# A nanobody against a racemase family protein from Chelonobacter oris

The surface covered by this nanobody consists of a helix face and the edge of a neighbouring β-strand. It is mostly nonpolar, rich in leucine and alanine, with two acidic residues at one end. It belongs to an aspartate/glutamate racemase family protein from Chelonobacter oris, and the sequence shown may be a single domain. Nothing here is measured: all structures and outcomes are predictions.

Target sequence: MKTIGVIGGMSPESTALYYSKINRGVNLYLGKNHSADLLLHSVDFETIVELQKNGEWVQAGQLLAQSAVMLEKMGADGLLLAA

Starting nanobody: QVQLVESGGGLVQAGGSLRLSCAVSGRTSSISSMGWFRQAPGKEREFVAGIYLGFGLTYVADSAKGRFTISRDNAKNSVYLQMDSLKPEDTALYYCAAIVPPGIIFQRDADAYAYWGQGTQVTVSS

Predicted starting complex, target first:
Amino acid sequence: MKTIGVIGGMSPESTALYYSKINRGVNLYLGKNHSADLLLHSVDFETIVELQKNGEWVQAGQLLAQSAVMLEKMGADGLLLAA
Amino acid sequence: QVQLVESGGGLVQAGGSLRLSCAVSGRTSSISSMGWFRQAPGKEREFVAGIYLGFGLTYVADSAKGRFTISRDNAKNSVYLQMDSLKPEDTALYYCAAIVPPGIIFQRDADAYAYWGQGTQVTVSS
Repeated sequence: MKTIGVIGGMSPESTALYYSKINRGVNLYLGKNHSADLLLHSVDFETIVELQKNGEWVQAGQLLAQSAVMLEKMGADGLLLAA
Repeated sequence: QVQLVESGGGLVQAGGSLRLSCAVSGRTSSISSMGWFRQAPGKEREFVAGIYLGFGLTYVADSAKGRFTISRDNAKNSVYLQMDSLKPEDTALYYCAAIVPPGIIFQRDADAYAYWGQGTQVTVSS
């Protein structure tokens, strides 16, 4: 089974829905009690909100890229941006 | 509809370099990520490198880390694989592939890719 990386926290509430949908999807595909092997980095939402409000899209992308690098180094086989 | 066409393959001596190109056409704005895969005879397709088109983050498989670089040219709707320090074990048919669903930054699993090119042969002689 592959390890799924998720960058979330944007918002925390929407990320909870992604978590449920990912696990449901894995279970549908594999059956029995299968669930996702999942790594989540839930960023501080206020940090992203401030960058977006100021139009600092490059900086927002760089912050999310740091999360992506971390999750890949931790063994994620795929990465999803839950936004 | 997305169409992918690879080019740049060929015969090269071990230690040499090649640059593969993947020309992307059609509904290119729908693509979230691109990847390069390779398939040696008798083996499964294997992930080589990927790029997230949202903010340009790249990933390279461990077998190619430090030797291969993936990049893009948005003006030409093209993705490239620069292959340096080539080894005989890099011999394979190389494919570019695309993921459409938004938010997929990186995926090693070939089954996640909706569109595929026809492949370009890379042969590395010792």

Numbering runs sequentially along each chain and follows no antibody scheme. In the starting model, the nanobody's CDR2 lies against the target helix from Gly61 to Glu72, while CDR3 forms backbone hydrogen bonds with target Asp77, Leu79 and Leu81. Each trial mutates the best design so far, called the reference, and is compared with it.

Trial 1. Leu57→Trp replaces a CDR2 residue that rests on target Ala65 and Ala68. The predicted interaction gains strength over the starting design, and the variant becomes the reference. The tryptophan keeps both contacts and also reaches target Leu64. The small alanines probably leave a shallow surface that a broad indole ring covers more fully than leucine does.

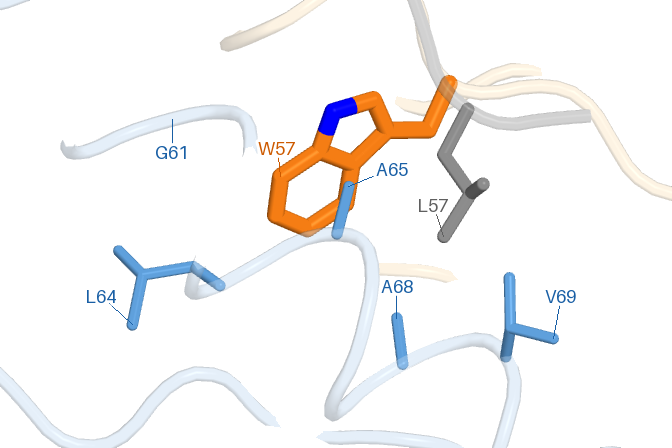
Leu57→Trp beside target Leu64, Ala65 and Ala68, with the old side chain gray, the new one orange and target residues blue. Each close-up shows one of several predicted models, with close polar atoms joined by dashes; some don't hold up in repeat predictions, and the text doesn't count them.

Trial 2. Tyr59→Thr + Arg108→Lys changes both loops. The tyrosine lies against target Glu72, while the arginine forms a salt bridge with that glutamate and hydrogen bonds to the backbone of target Ala76 and Asp77. The variant's modelled grip is tighter than before, and both mutations are carried forward. The threonine hydrogen bonds to Glu72, the lysine pairs its charge with Asp77, and binder Trp57 trades target Leu64 for Glu72 and Leu79. Giving each acid its own partner may help, though neither mutation can be credited alone.

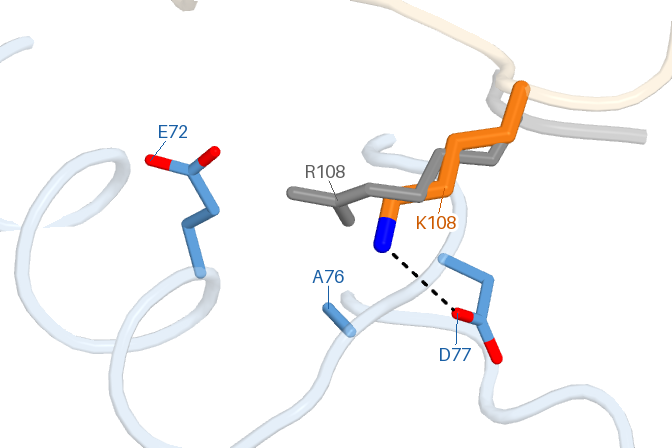
Arg108→Lys beside target Glu72, Ala76 and Asp77.

Trial 3. Gly103→Ser + Ile104→Val alters a glycine that bonds through its backbone to target Leu81 and an isoleucine that only grazes target Leu79 and Leu80. For binding, the pair is predicted to be detrimental. The serine keeps the backbone bond and adds a hydrogen bond to target Tyr18, and the valine settles on Leu80, but binder Tyr52 leaves target Leu81. The added contacts apparently fail to pay for a disturbed fit along the strand.

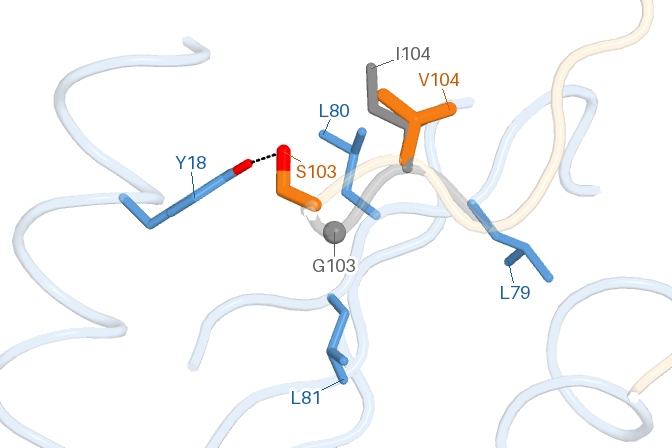
Gly103→Ser + Ile104→Val with target Tyr18, Leu79, Leu80 and Leu81.

Trial 4. Thr59→Tyr + Gly103→Ile replaces the hydrogen bond partner of target Glu72 and the glycine opposite target Leu81. After these mutations, the computed affinity is far lower. The tyrosine makes only glancing contacts and no hydrogen bond. The isoleucine meets target Tyr18 and Leu80, while binder Tyr52 and Phe55 lose nonpolar contacts. Both the missing bond and crowding at the strand could contribute.

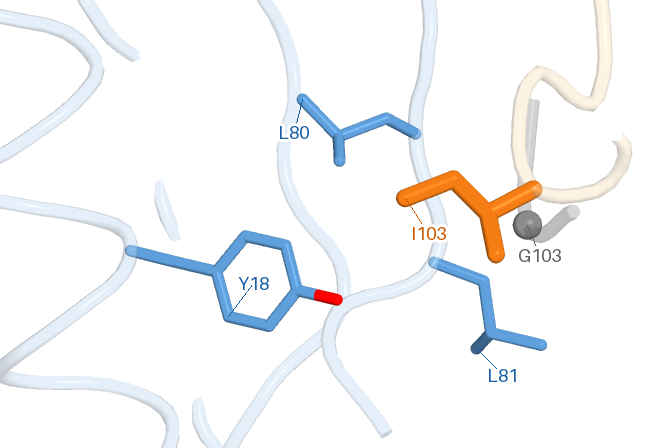
Gly103→Ile near target Tyr18, Leu80 and Leu81.

Trial 5. Phe55→Leu + Lys108→Leu exchanges a ring covering target Gly61, Leu64 and Ala65 and the lysine paired with target Asp77. Against the reference, the variant ranks far lower for predicted binding. Binder Leu55 finds no lasting contact, and binder Leu108 keeps the backbone bond but cannot form a salt bridge. The nanobody shifts, and its Thr59 loses the bond to target Glu72. Weakening both ends of the interface is a plausible cause.

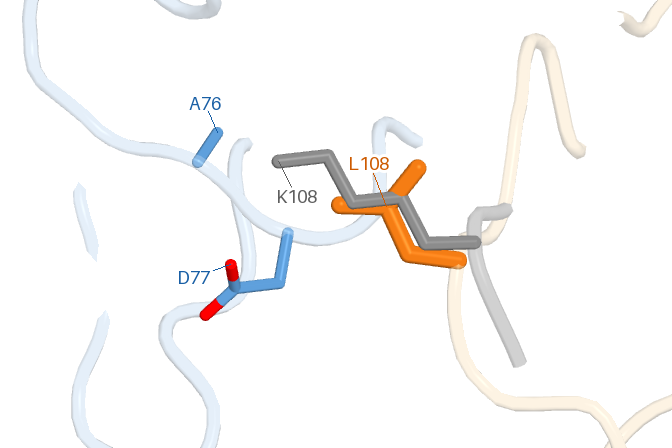
Lys108→Leu next to target Ala76 and Asp77.

Trial 6. Thr59→Arg puts a long, charged side chain in place of the short one bonded to target Glu72. In this mutant, predicted binding is greatly diminished. The arginine does form a salt bridge with Glu72, but binder Trp57 moves from target Glu72 and Leu79 to Gly61 and Leu64, and binder Phe55 loses target Ala65. The charge is complementary, so the cost may lie in accommodating the larger residue.

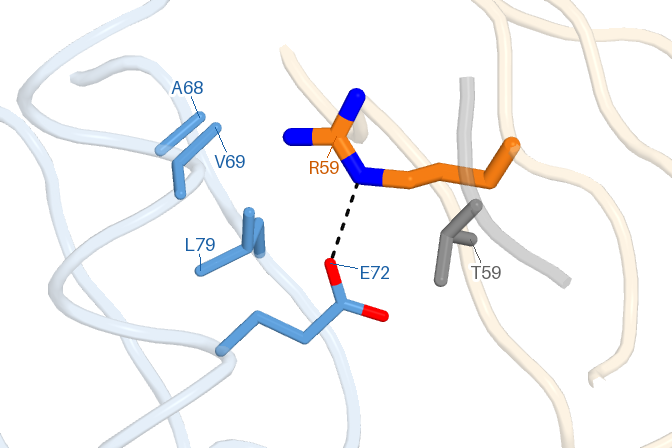
Thr59→Arg with target Ala68, Val69, Glu72 and Leu79.

Trial 7. Phe55→Leu + Phe106→Val replaces two rings, the first on the target helix and the second over target Asp77, Gly78 and Leu79. The modelled interaction loses much of its strength against the reference. No reliable bound arrangement emerges, so new contacts cannot be described. Smaller side chains may leave too little packing in either loop.

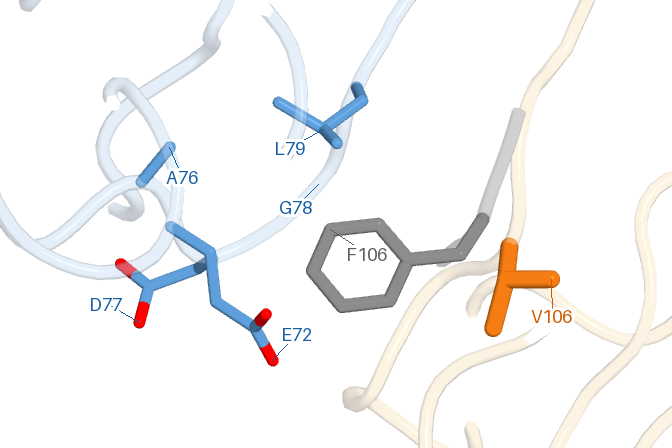
Phe106→Val with target Glu72 and Ala76 through Leu79.

Trial 8. Gly103→Tyr + Lys108→His changes the residues that bond to the backbone of target Leu81 and Asp77, the lysine also supplying a salt bridge. The variant's predicted grip is much looser than before. Both backbone bonds survive, but the histidine loses the salt bridge and packing with Asp77, and the tyrosine adds no contact. A mostly neutral histidine and unaccommodated bulk are both possible causes.

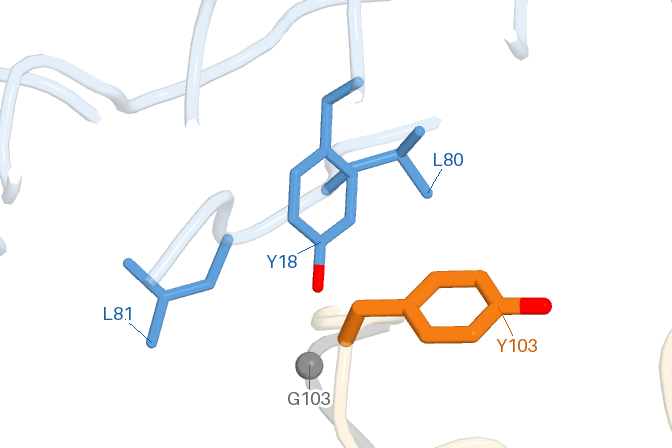
Gly103→Tyr near target Tyr18, Leu80 and Leu81.

Trial 9. Ile104→Leu moves the branch in a side chain that lightly brushes target Leu79 and Leu80. The mutation is expected to be detrimental to binding. Leucine touches the target just as lightly, but binder Ile105 loses target Ile7, and binder Lys108 no longer packs against target Asp77. Isoleucine's β-branching may help hold CDR3 in an extended shape.

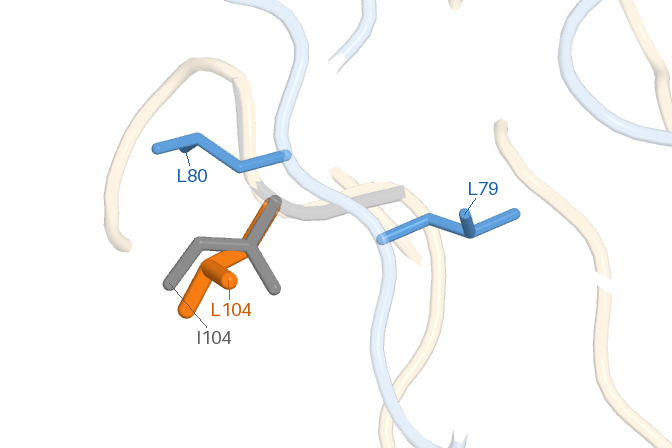
Ile104→Leu beside target Leu79 and Leu80.

Trial 10. Gly103→Leu changes only the glycine bonded to target Leu81. After this mutation, the predicted affinity is far lower. The backbone bond remains, the leucine reaches target Tyr18 and binder Ile104 gains target Leu80, while binder Tyr52 loses target Leu81. Every variant with a side chain at binder position 103 has fared worse, which suggests that the loop needs glycine's small size or backbone freedom.

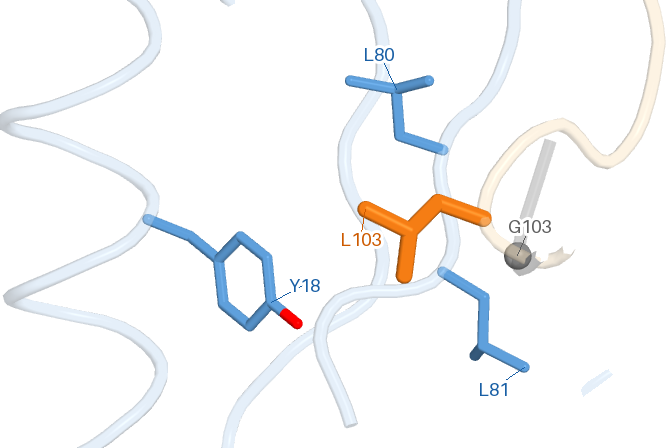
Gly103→Leu with target Tyr18, Leu80 and Leu81.

Trial 11. Trp57→Met + Ile104→Asp replaces the indole spanning target Ala65, Ala68, Glu72 and Leu79, along with the isoleucine skirting the target strand. The variant ranks far below the reference for computed binding. Its placement on the target is too uncertain to assign contacts. Loss of the broad ring could be responsible, as could a charge introduced beside the target's leucines.

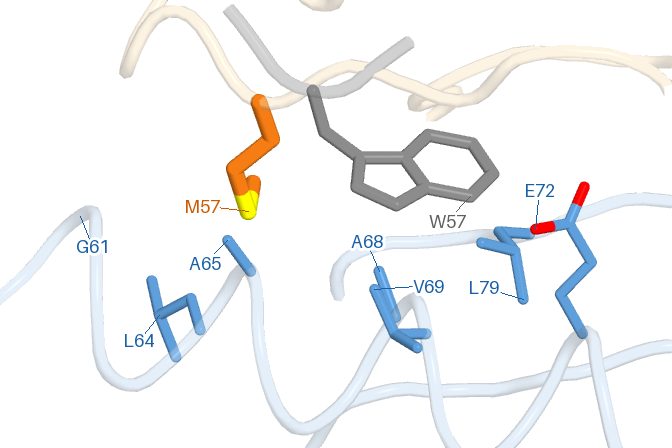
Trp57→Met with target Leu64, Ala65, Ala68, Glu72 and Leu79.

Trial 12. Phe106→Ser substitutes a small polar residue for the ring lying across target Asp77, Gly78 and Leu79. The mutant's predicted binding is sharply diminished, and the complex cannot be modelled with confidence. Because target Gly78 has no side chain, it probably offers a flat patch that a ring can cover and serine cannot.

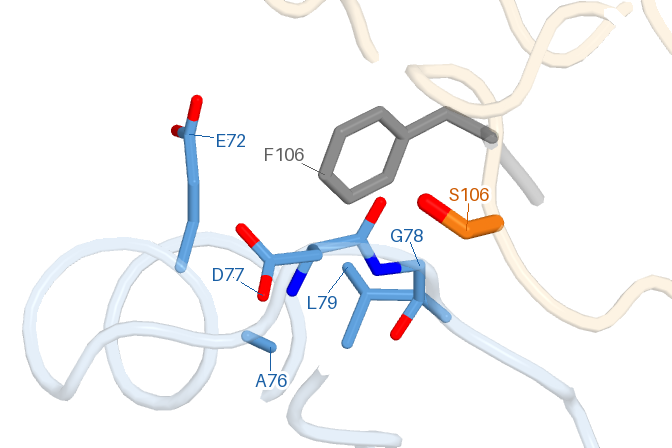
Phe106→Ser, overlaid on the reference pose, with target Glu72 and Ala76 through Leu79.

Trial 13. Ile104→Leu + Ile105→Leu changes two neighbours, the first scarcely touching the target and the second seated against target Ile7, Leu79 and Leu81. The predicted interaction loses strength against the reference. Binder Leu104 now meets target Leu80, but binder Leu105 misses Ile7 and binder Tyr52 loses Leu81. Shape seems to matter beyond hydrophobicity, although Ile104→Leu is unfavourable alone and the second mutation's share is unclear.

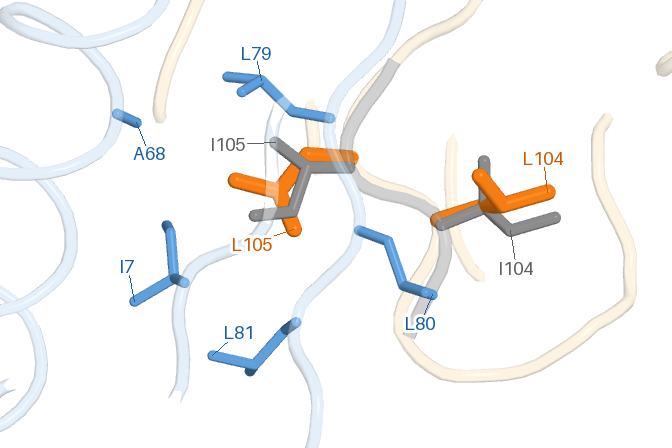
Ile104→Leu + Ile105→Leu among target Ile7, Leu79, Leu80 and Leu81.

Trial 14. Phe55→Leu, now on its own, replaces the ring over target Gly61, Leu64 and Ala65. The modelled grip is far looser than before. The leucine retains only Leu64, and losses elsewhere include the salt bridge from binder Lys108 to target Asp77. A ring probably suits this flat stretch of helix and steadies the wider interface. The mutation may thus explain much of trials 5 and 7.

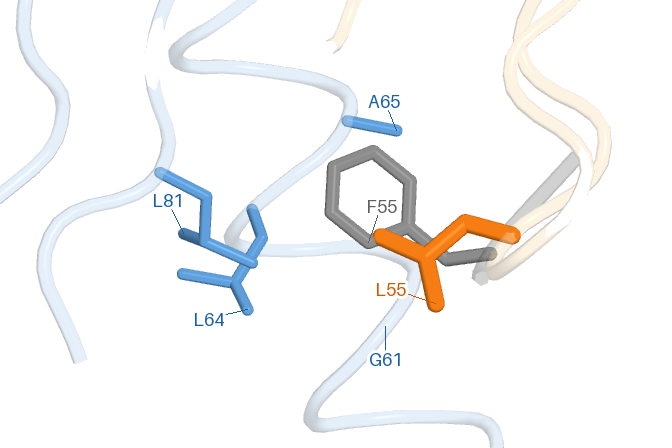
Phe55→Leu beside target Gly61, Leu64, Ala65 and Leu81.

Trial 15. Gly54→Arg + Val100→Thr alters one residue in each loop, neither in stable contact with the target. For binding, the pair is predicted to be beneficial, and the variant becomes the reference. Neither new residue engages the target steadily. Binder Trp57 regains target Leu64, and binder Thr59 and Phe106 close against target Glu72, while binder Tyr52 and Phe55 give up some contacts. An effect on loop shape is possible, but the contacts do not explain the gain.

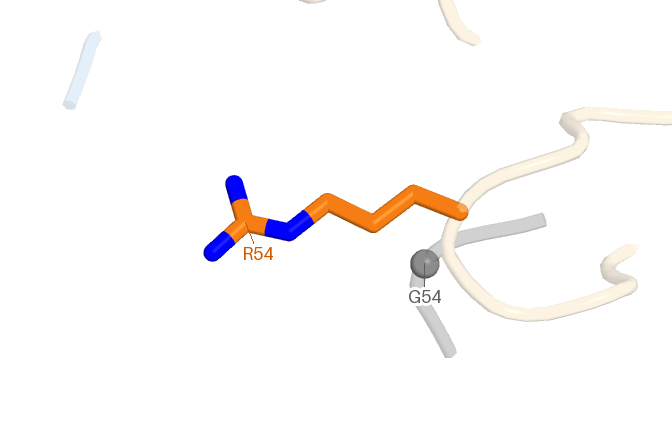
Gly54→Arg, with no target residue near enough to be drawn.

Trial 16. Trp57→Ile + Phe106→Tyr replaces the indole on target Leu64, Ala65 and Ala68 and the ring on target Glu72 and Ala76 through Leu79. After these mutations, the computed affinity is about the same, so the reference stands. The isoleucine loses Ala68, while the tyrosine keeps the ring's contacts and adds a hydrogen bond to the Ala76 backbone. Binder Tyr52 and Phe55 recover contacts, and binder Asp109 leaves target Lys2. Gains and losses may cancel, or both mutations may be nearly neutral.

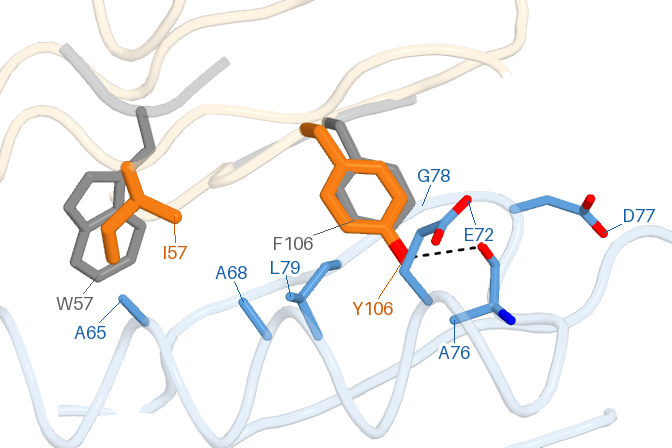
Trp57→Ile + Phe106→Tyr with target Ala65, Ala68, Glu72 and Ala76 through Leu79.

The best design overall comes from trial 15 and carries Gly54→Arg + Leu57→Trp + Tyr59→Thr + Val100→Thr + Arg108→Lys. Its predicted binding is far better than that of the starting nanobody, and its interface is modelled with confidence.

Final nanobody: QVQLVESGGGLVQAGGSLRLSCAVSGRTSSISSMGWFRQAPGKEREFVAGIYLRFGWTTVADSAKGRFTISRDNAKNSVYLQMDSLKPEDTALYYCAAITPPGIIFQKDADAYAYWGQGTQVTVSS

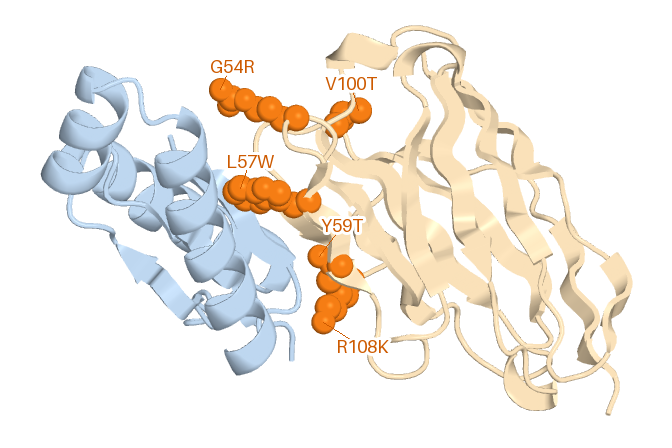
The final complex, with the target pale blue, the nanobody pale orange and side chains that differ from the start as orange spheres.

Against this target, the predictions favour a CDR3 whose positions 103, 105, 106 and 108 pair with the backbone of target Leu81, Leu79 and Asp77. In the binder, they prefer glycine at 103, isoleucines at 104 and 105, and an aromatic ring at 106. Lysine suits binder position 108, pairing with target Asp77 or, in the final model, Glu72.

On the helix side, they favour tryptophan at binder position 57, although isoleucine ties when accompanied by Tyr106, and a short polar threonine at 59. Phenylalanine is preferred to leucine at binder position 55, even though its contacts recede in the final model. Binder Arg54 and Thr100 are favoured as a pair, for reasons that remain unclear.

The changes to avoid in the binder are a side chain at 103, leucine at 104, loss of the rings at 55 or 106, and arginine at 59. Removing the charge at 108 also looks unfavourable, though it occurs only alongside other mutations. An extra contact, even a salt bridge, need not improve predicted binding if the surrounding fit is disturbed.